An arginine on a strand of the target offered a binder both a positive charge and a long side chain to lean against. Around it lay glutamates, phenylalanines and small residues, mostly on strands, plus a short stretch of loop. The target was the intracellular proteinase inhibitor BsuPI domain-containing protein from Haloprofundus marisrubri, and the binder was a 118-residue nanobody. All structures and outcomes here were computed, not measured.

Target sequence: MCTSVAGCTSFGDSRTTTGQSARVTIVLENPSDTEQRYEIEVVWGEGNRSQFSGVLQPAASDVEMLATTGTAPESATFFVGAANSGQSGTWNPTDCPDYRVDAVIENGNPSFETTCQV

Starting nanobody: QVQLVESGGGLVQAGGSLRLSCAASRSDLSIYFMGWYRQAPGKQRELVADINSFGSTVYADSVKGRFTIARDNAKNTAYLQMNSLKPEDTAVYYCNAKVIGDPVQELWGQGTQVTVSS

This is the structural model for those sequences.
Amino acid sequence: MCTSVAGCTSFGDSRTTTGQSARVTIVLENPSDTEQRYEIEVVWGEGNRSQFSGVLQPAASDVEMLATTGTAPESATFFVGAANSGQSGTWNPTDCPDYRVDAVIENGNPSFETTCQV
Amino acid sequence: QVQLVESGGGLVQAGGSLRLSCAASRSDLSIYFMGWYRQAPGKQRELVADINSFGSTVYADSVKGRFTIARDNAKNTAYLQMNSLKPEDTAVYYCNAKVIGDPVQELWGQGTQVTVSS
């Protein structure tokens, strides 16, 4: 809850230091006919780190959500690693508190498209 | 400059055991896959075993039940215990590590000869 001085919205409040959390939704898909092992890393700001890994069976998909425990930073990095390569992207969780990554892992190589969910 | 330092190969009788070690020269790398490939004369290099940063392992079918991979993340070091060795295990064994990045940095060791005599 915001204090009566620091509003929960930007309109009309006398204090803009209220923290907002942010999250990223990661959708993982394996369209290939072999298992695809993966690792995900999200670095929030300068050091807050969220990680997970798994195996996608052929034609399987999965969804994971990661969130900040405190105020969203102005920068975050997303990394998808698979058997043969990895890719990264960067976004601003303050500008986009609800980010989405659609990752496809095919033959050990990831690719992804990103969306800011409003 | 990052190097993989390998040890533990040699000559052994069939049915014997060897343990390979592979250490990254820097402990501050974020290595997400670490493991061994092998190459026999006239053959293509093949995956033997790898292990991710969470301890999840993959083994080639030809070594399952005989080889065990383990990892010490604090030292960025992996170990391959090779039991019940057969002459067909004779090869040069190469340590491999994949480091988080864009692009992923892939590291290879210099290779360690393993010879299994009958």

Numbering is sequential along each chain, without an antibody scheme. Every swap was made in the binder and compared with the parent, the best design up to that round.

## Round 1: N52Y

In summary, N52Y was a predicted setback. The binder's N52, in CDR2, had hydrogen-bonded to target S53. Tyrosine is much bulkier, and the variant could not be placed reliably, leaving the cause unclear.

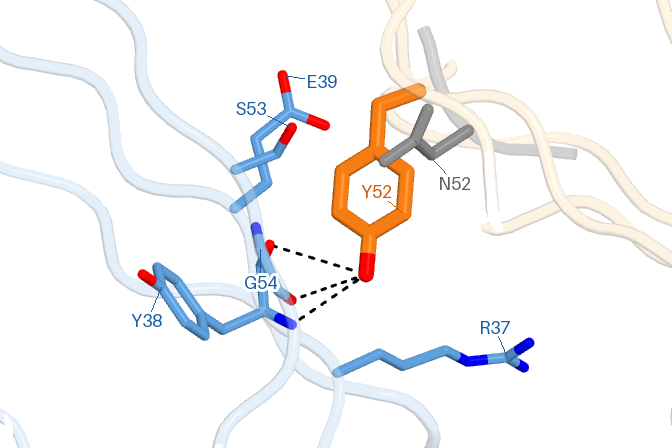
N52Y near target R37, Y38, E39 and S53, with the old side chain gray, the new one orange and target residues blue. In every panel, a dashed line is a polar contact in that particular model; only those that persist from model to model count as bonds in the text.

## Round 2: Y32H/I100L/G101N

Grafting Y32H/I100L/G101N onto the parent loosened its predicted grip. In CDR1, Y32 had rested against target E39, F79 and G81 and hydrogen-bonded to the S85 backbone. In CDR3, I100 had met target E41 and F79, while G101 only grazed the surface. Histidine may lack tyrosine's reach, but no dependable pose emerged and no swap was isolated.

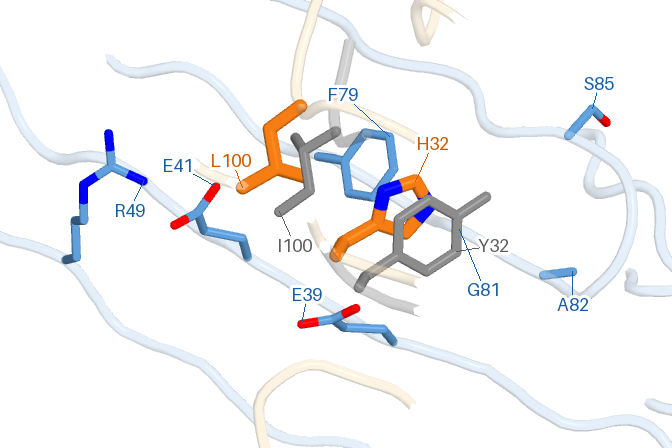
Y32H and I100L beside target E39, E41, F79 and S85.

## Round 3: F54S

Variant F54S had lower predicted affinity than the parent. The binder's F54, in CDR2, had covered target E39, Q51, F52 and S53. The new binding mode was uncertain, but serine probably left too little nonpolar surface to cover that patch.

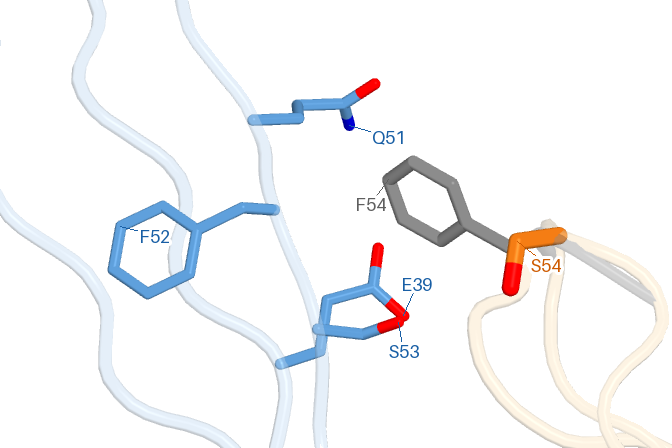
F54S laid onto the parent's pose, with target E39, Q51, F52 and S53.

## Round 4: S53Y/V58E/I100Y

S53Y/V58E/I100Y amounted to a modelled setback. The binder's S53 had hydrogen-bonded to target E39, V58 had leaned on target R37, and I100 had touched target E41 and F79. Glutamate might suit an arginine and two tyrosines might crowd the interface, but without a settled pose neither idea could be checked.

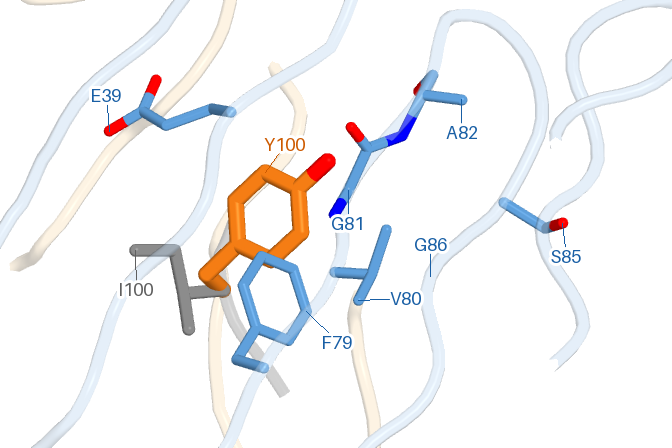
I100Y laid onto the parent's pose, near target E39, F79 and G81.

## Round 5: D50S/F54Y/G101R

Adding D50S/F54Y/G101R weakened the predicted hold. The set removed the salt bridge from binder D50 to target R37, added a hydroxyl to the ring at 54 and replaced a flexible glycine. Any of these could have mattered, and the variant found no clear placement.

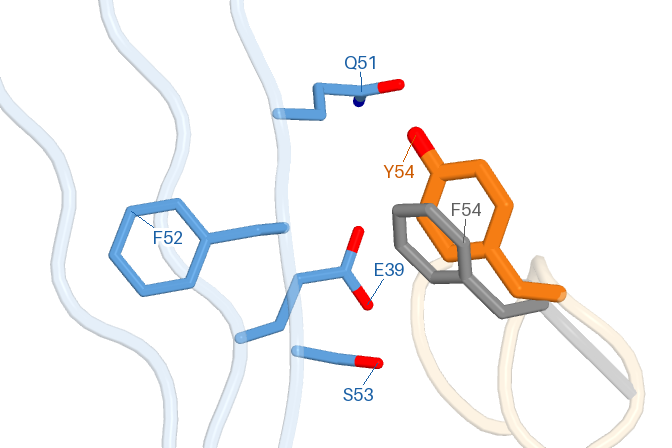
F54Y laid onto the parent's pose, with target E39, Q51, F52 and S53.

## Round 6: Y32F/K98Y/I100L

For Y32F/K98Y/I100L, computed affinity fell below the parent's. The binder's K98, in CDR3, had lain against target A83 and N84 in the loop and hydrogen-bonded to the A83 backbone. That lysine's amine and the Y32 hydroxyl both disappeared, alongside the reshaping at 100. Lost backbone bonds were a plausible cause, though the pose was unresolved.

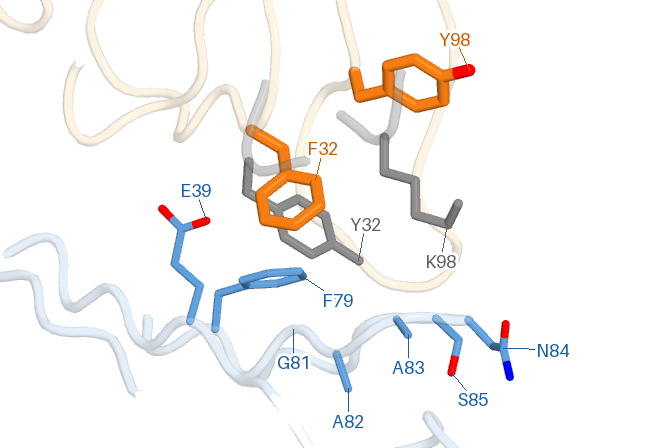
Y32F and K98Y near target F79, A83, N84 and S85.

## Round 7: V58N

V58N came out as a predicted improvement and became the parent. Both valine and asparagine at this CDR2 position rested against target R37. A polar amide may be a better neighbor for arginine, but the contacts did not explain the gain.

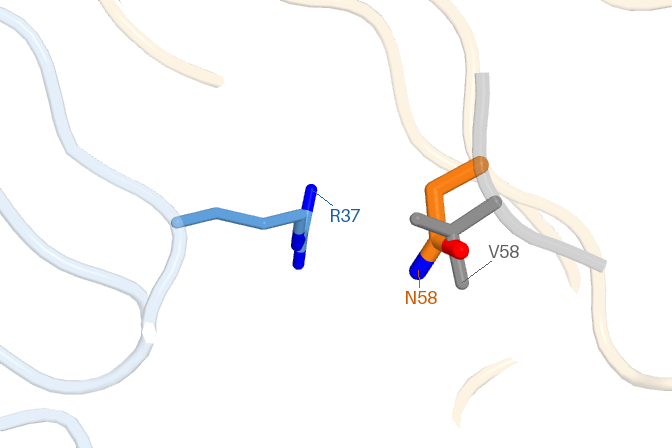
V58N beside target R37.

## Round 8: Y32L/N58Q/D102Y

Putting Y32L/N58Q/D102Y on the new parent greatly loosened its modelled grip. Y32 had by now been bonding to the backbone of target S85 and G86, which a leucine side chain cannot do. The other swaps enlarged the binder's residues beside target R37 and S88. No trustworthy pose resulted, and the effects could not be separated.

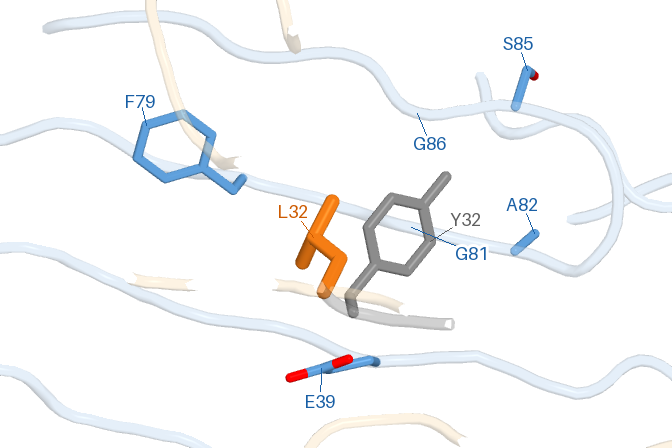
Y32L near target E39, F79, S85 and G86.

## Round 9: I100L

Variant I100L showed far lower predicted affinity. Isoleucine had sat against target E41 and F79, and the leucine variant had no well-defined pose. Since the two are isomers, shape seemed to matter more than hydrophobicity alone. This swap may also have contributed in rounds 2 and 6.

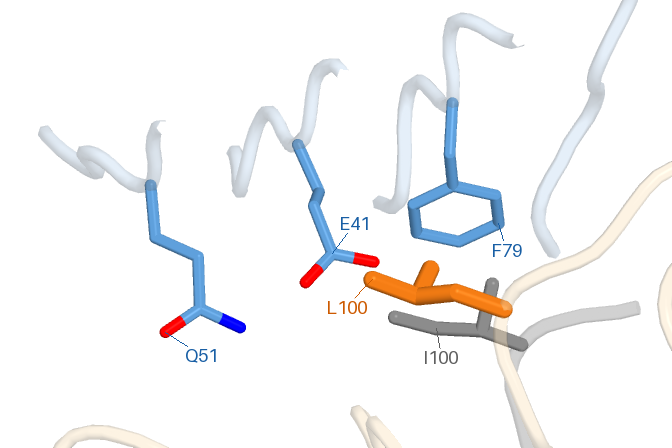
I100L with target E41, Q51 and F79.

## Round 10: N52F

In summary, N52F was a large predicted improvement, and it was carried forward. The hydrogen bond to target S53 gave way to a ring nestled against target R37, Y38, A82 and A83. The pose shifted: binder Y32 gained contact and a backbone hydrogen bond with target A82, binder F33 left target R37, and binder F54 moved from target E39 and Q51 toward G54. A flat, nonpolar ring probably suited the arginine and two alanines, though the rearrangement may also have helped.

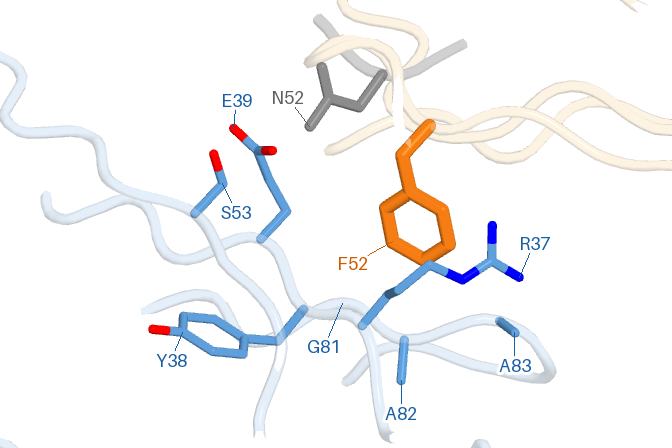
N52F among target R37, Y38, A82 and A83.

## Round 11: F52Y

Grafting F52Y onto this parent sharply loosened its predicted grip. Tyrosine still touched target R37, Y38 and A82, and even hydrogen-bonded to the backbone of R37 and A83. Those bonds may not have repaid the cost of burying a hydroxyl, which would also fit round 1.

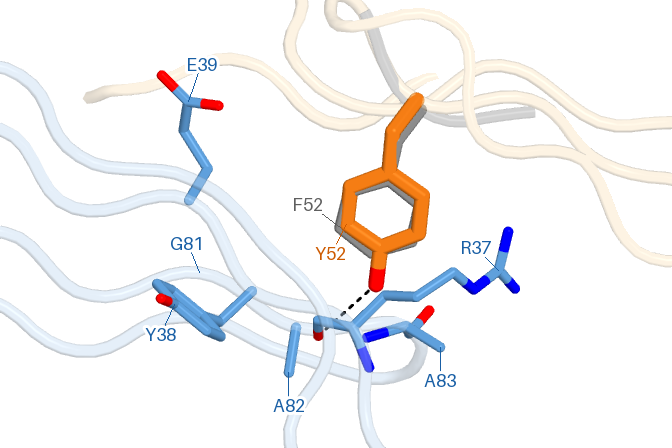
F52Y among target R37, Y38, A82 and A83.

## Round 12: F52Q

Variant F52Q had much lower computed affinity. Glutamine hydrogen-bonded to target R37 and the Y38 backbone but no longer covered A82 and A83. Binder Y32 lost its packing against target A82 and its bond to S85, while binder F54 slid toward target Q51 and F52. Again, polar bonds seemed a poor substitute for the plain ring.

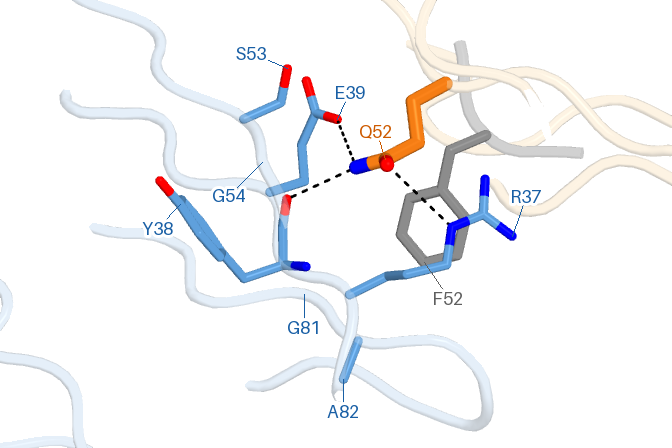
F52Q near target R37, Y38 and A82.

## Round 13: F33I

F33I amounted to a major predicted setback. The binder's F33, in CDR1, had touched only target A83, yet the variant could not be positioned with certainty. So small a contact hardly explained the loss, and the ring may also have supported the neighboring binder loops.

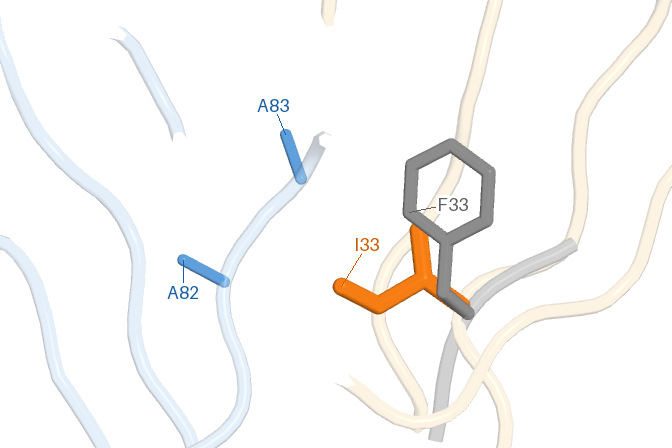
F33I laid onto the parent's pose, with target A82 and A83.

## Round 14: Y32S/N58S/G101H

Adding Y32S/N58S/G101H greatly weakened the modelled hold. Y32 had spanned target E39, F79, G81 and A82, with bonds to the A82 and S85 backbone. Binder N58 only brushed target R37, and the G101 backbone bonded to target S88. Losing the tyrosine was a likely cost, but the pose was indeterminate and the swaps came together.

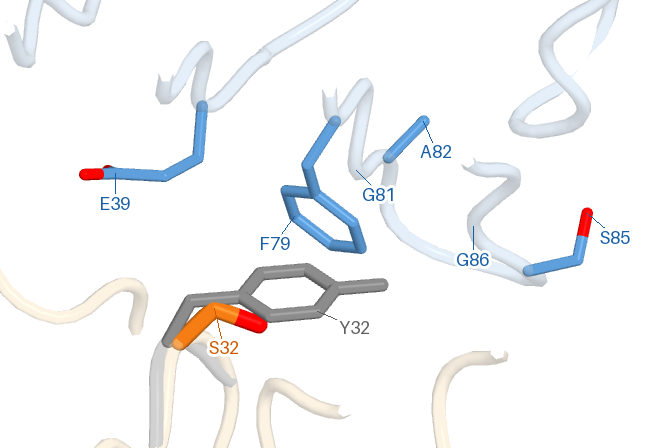
Y32S laid onto the parent's pose, near target F79, G81, A82 and S85.

## Round 15: D50A

For D50A, predicted affinity dropped far below the parent's. Alanine could not keep the salt bridge from CDR2 to target R37, and no convincing pose remained. This single swap suggested that the charge pair anchored the interface, consistent with round 5.

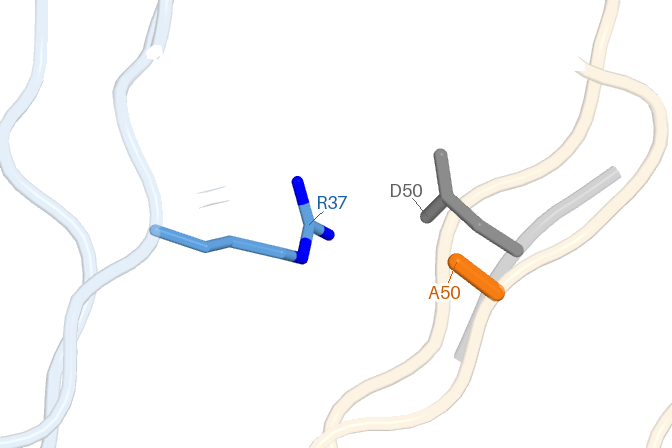
D50A beside target R37.

## Round 16: F52L

F52L came out as a large computed setback. Leucine met target E39 in place of R37, Y38, A82 and A83. Binder Y32 lost contact with target E39 and A82, and binder F54 moved from target G54 back to E39. Being nonpolar was apparently insufficient without the ring's breadth.

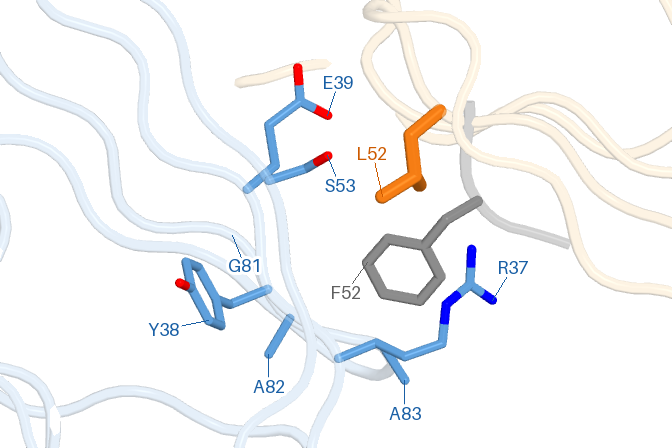
F52L near target R37, Y38, E39 and A82.

## Round 17: F54L/I100K/V104G

Grafting F54L/I100K/V104G onto the parent improved its predicted grip, and all three swaps were kept. Binder F54 had lain along target R37, S53, G54 and V55. L54 instead covered target E39, Q51, F52 and S53, and its backbone hydrogen-bonded to E39. Binder K100 still touched target F79 and added a salt bridge to E41, a natural fit for a hydrocarbon stem with a charged tip. G104 gave up valine's contacts with target F79 and G86.

Elsewhere, binder Y32 gained contact and a backbone bond with target G86 while easing off E39 and A82. Binder F52 reached target E39, and binder S56 stopped packing against target R37. No swap could be credited alone.

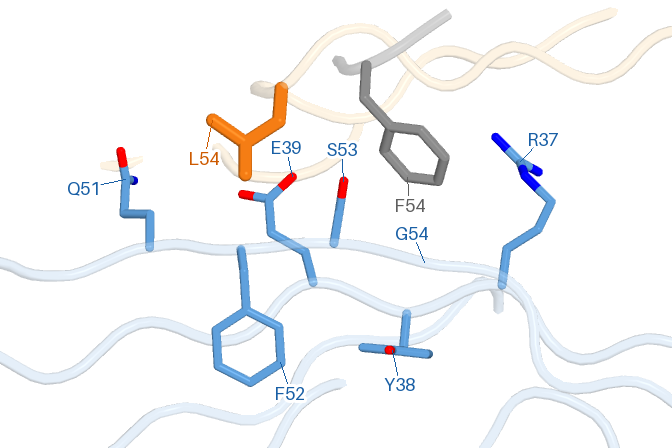
F54L near target E39, Q51, F52 and S53.

## Round 18: S53R

Variant S53R had lower predicted affinity than the parent. Arginine kept the backbone hydrogen bond to target E39 and replaced serine's side-chain bond with a salt bridge. The contacts did not account for the loss, though immobilizing a long side chain may have cost more than the charge pair returned.

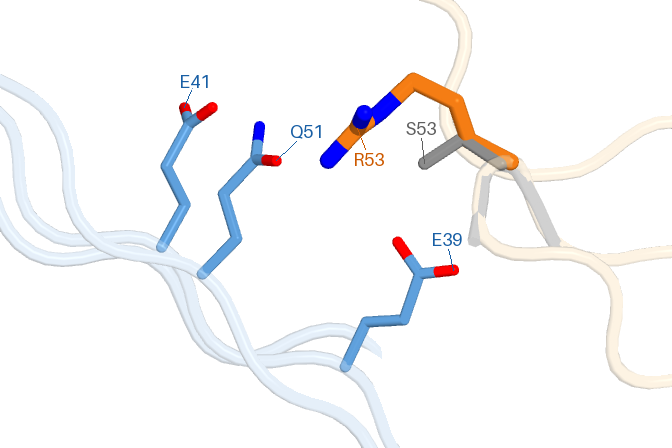
S53R near target E39, E41 and Q51.

## What the target wanted

The best design came from round 17 and carried N52F/F54L/V58N/I100K/V104G. It was predicted to bind far better than the start, with a confidently modelled interface.

Final nanobody: QVQLVESGGGLVQAGGSLRLSCAASRSDLSIYFMGWYRQAPGKQRELVADIFSLGSTNYADSVKGRFTIARDNAKNTAYLQMNSLKPEDTAVYYCNAKVKGDPGQELWGQGTQVTVSS

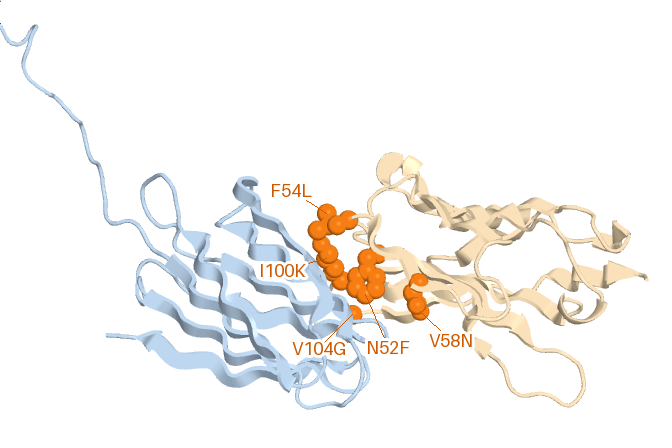
The final complex, with the target pale blue, the binder pale orange and side chains that differ from the start as orange spheres.

The predictions favored surrounding target R37 with an acid at binder 50, a phenylalanine at 52 that also covered target Y38, A82 and A83, and hydrogen bonds from binder S56. At target E39 they favored a small serine at binder 53 and a sizeable nonpolar neighbor at 54. Across target F79 to G86, the preferred design kept Y32 and K98 for packing and backbone hydrogen bonds, and F33 against target A83. Lysine at binder 100 matched target E41 and F79, although it was never tested alone, nor was Y32 ever swapped alone. Asparagine beat valine at 58 for unclear reasons.

The predictions disfavored removing the acid at 50, replacing the ring at 33 with isoleucine, and placing tyrosine, glutamine or leucine at 52. Arginine at 53, serine at 54 and leucine at 100 were also changes to avoid. Extra hydrogen bonds or salt bridges did not by themselves raise predicted affinity, and side-chain shape appeared to matter at least as much.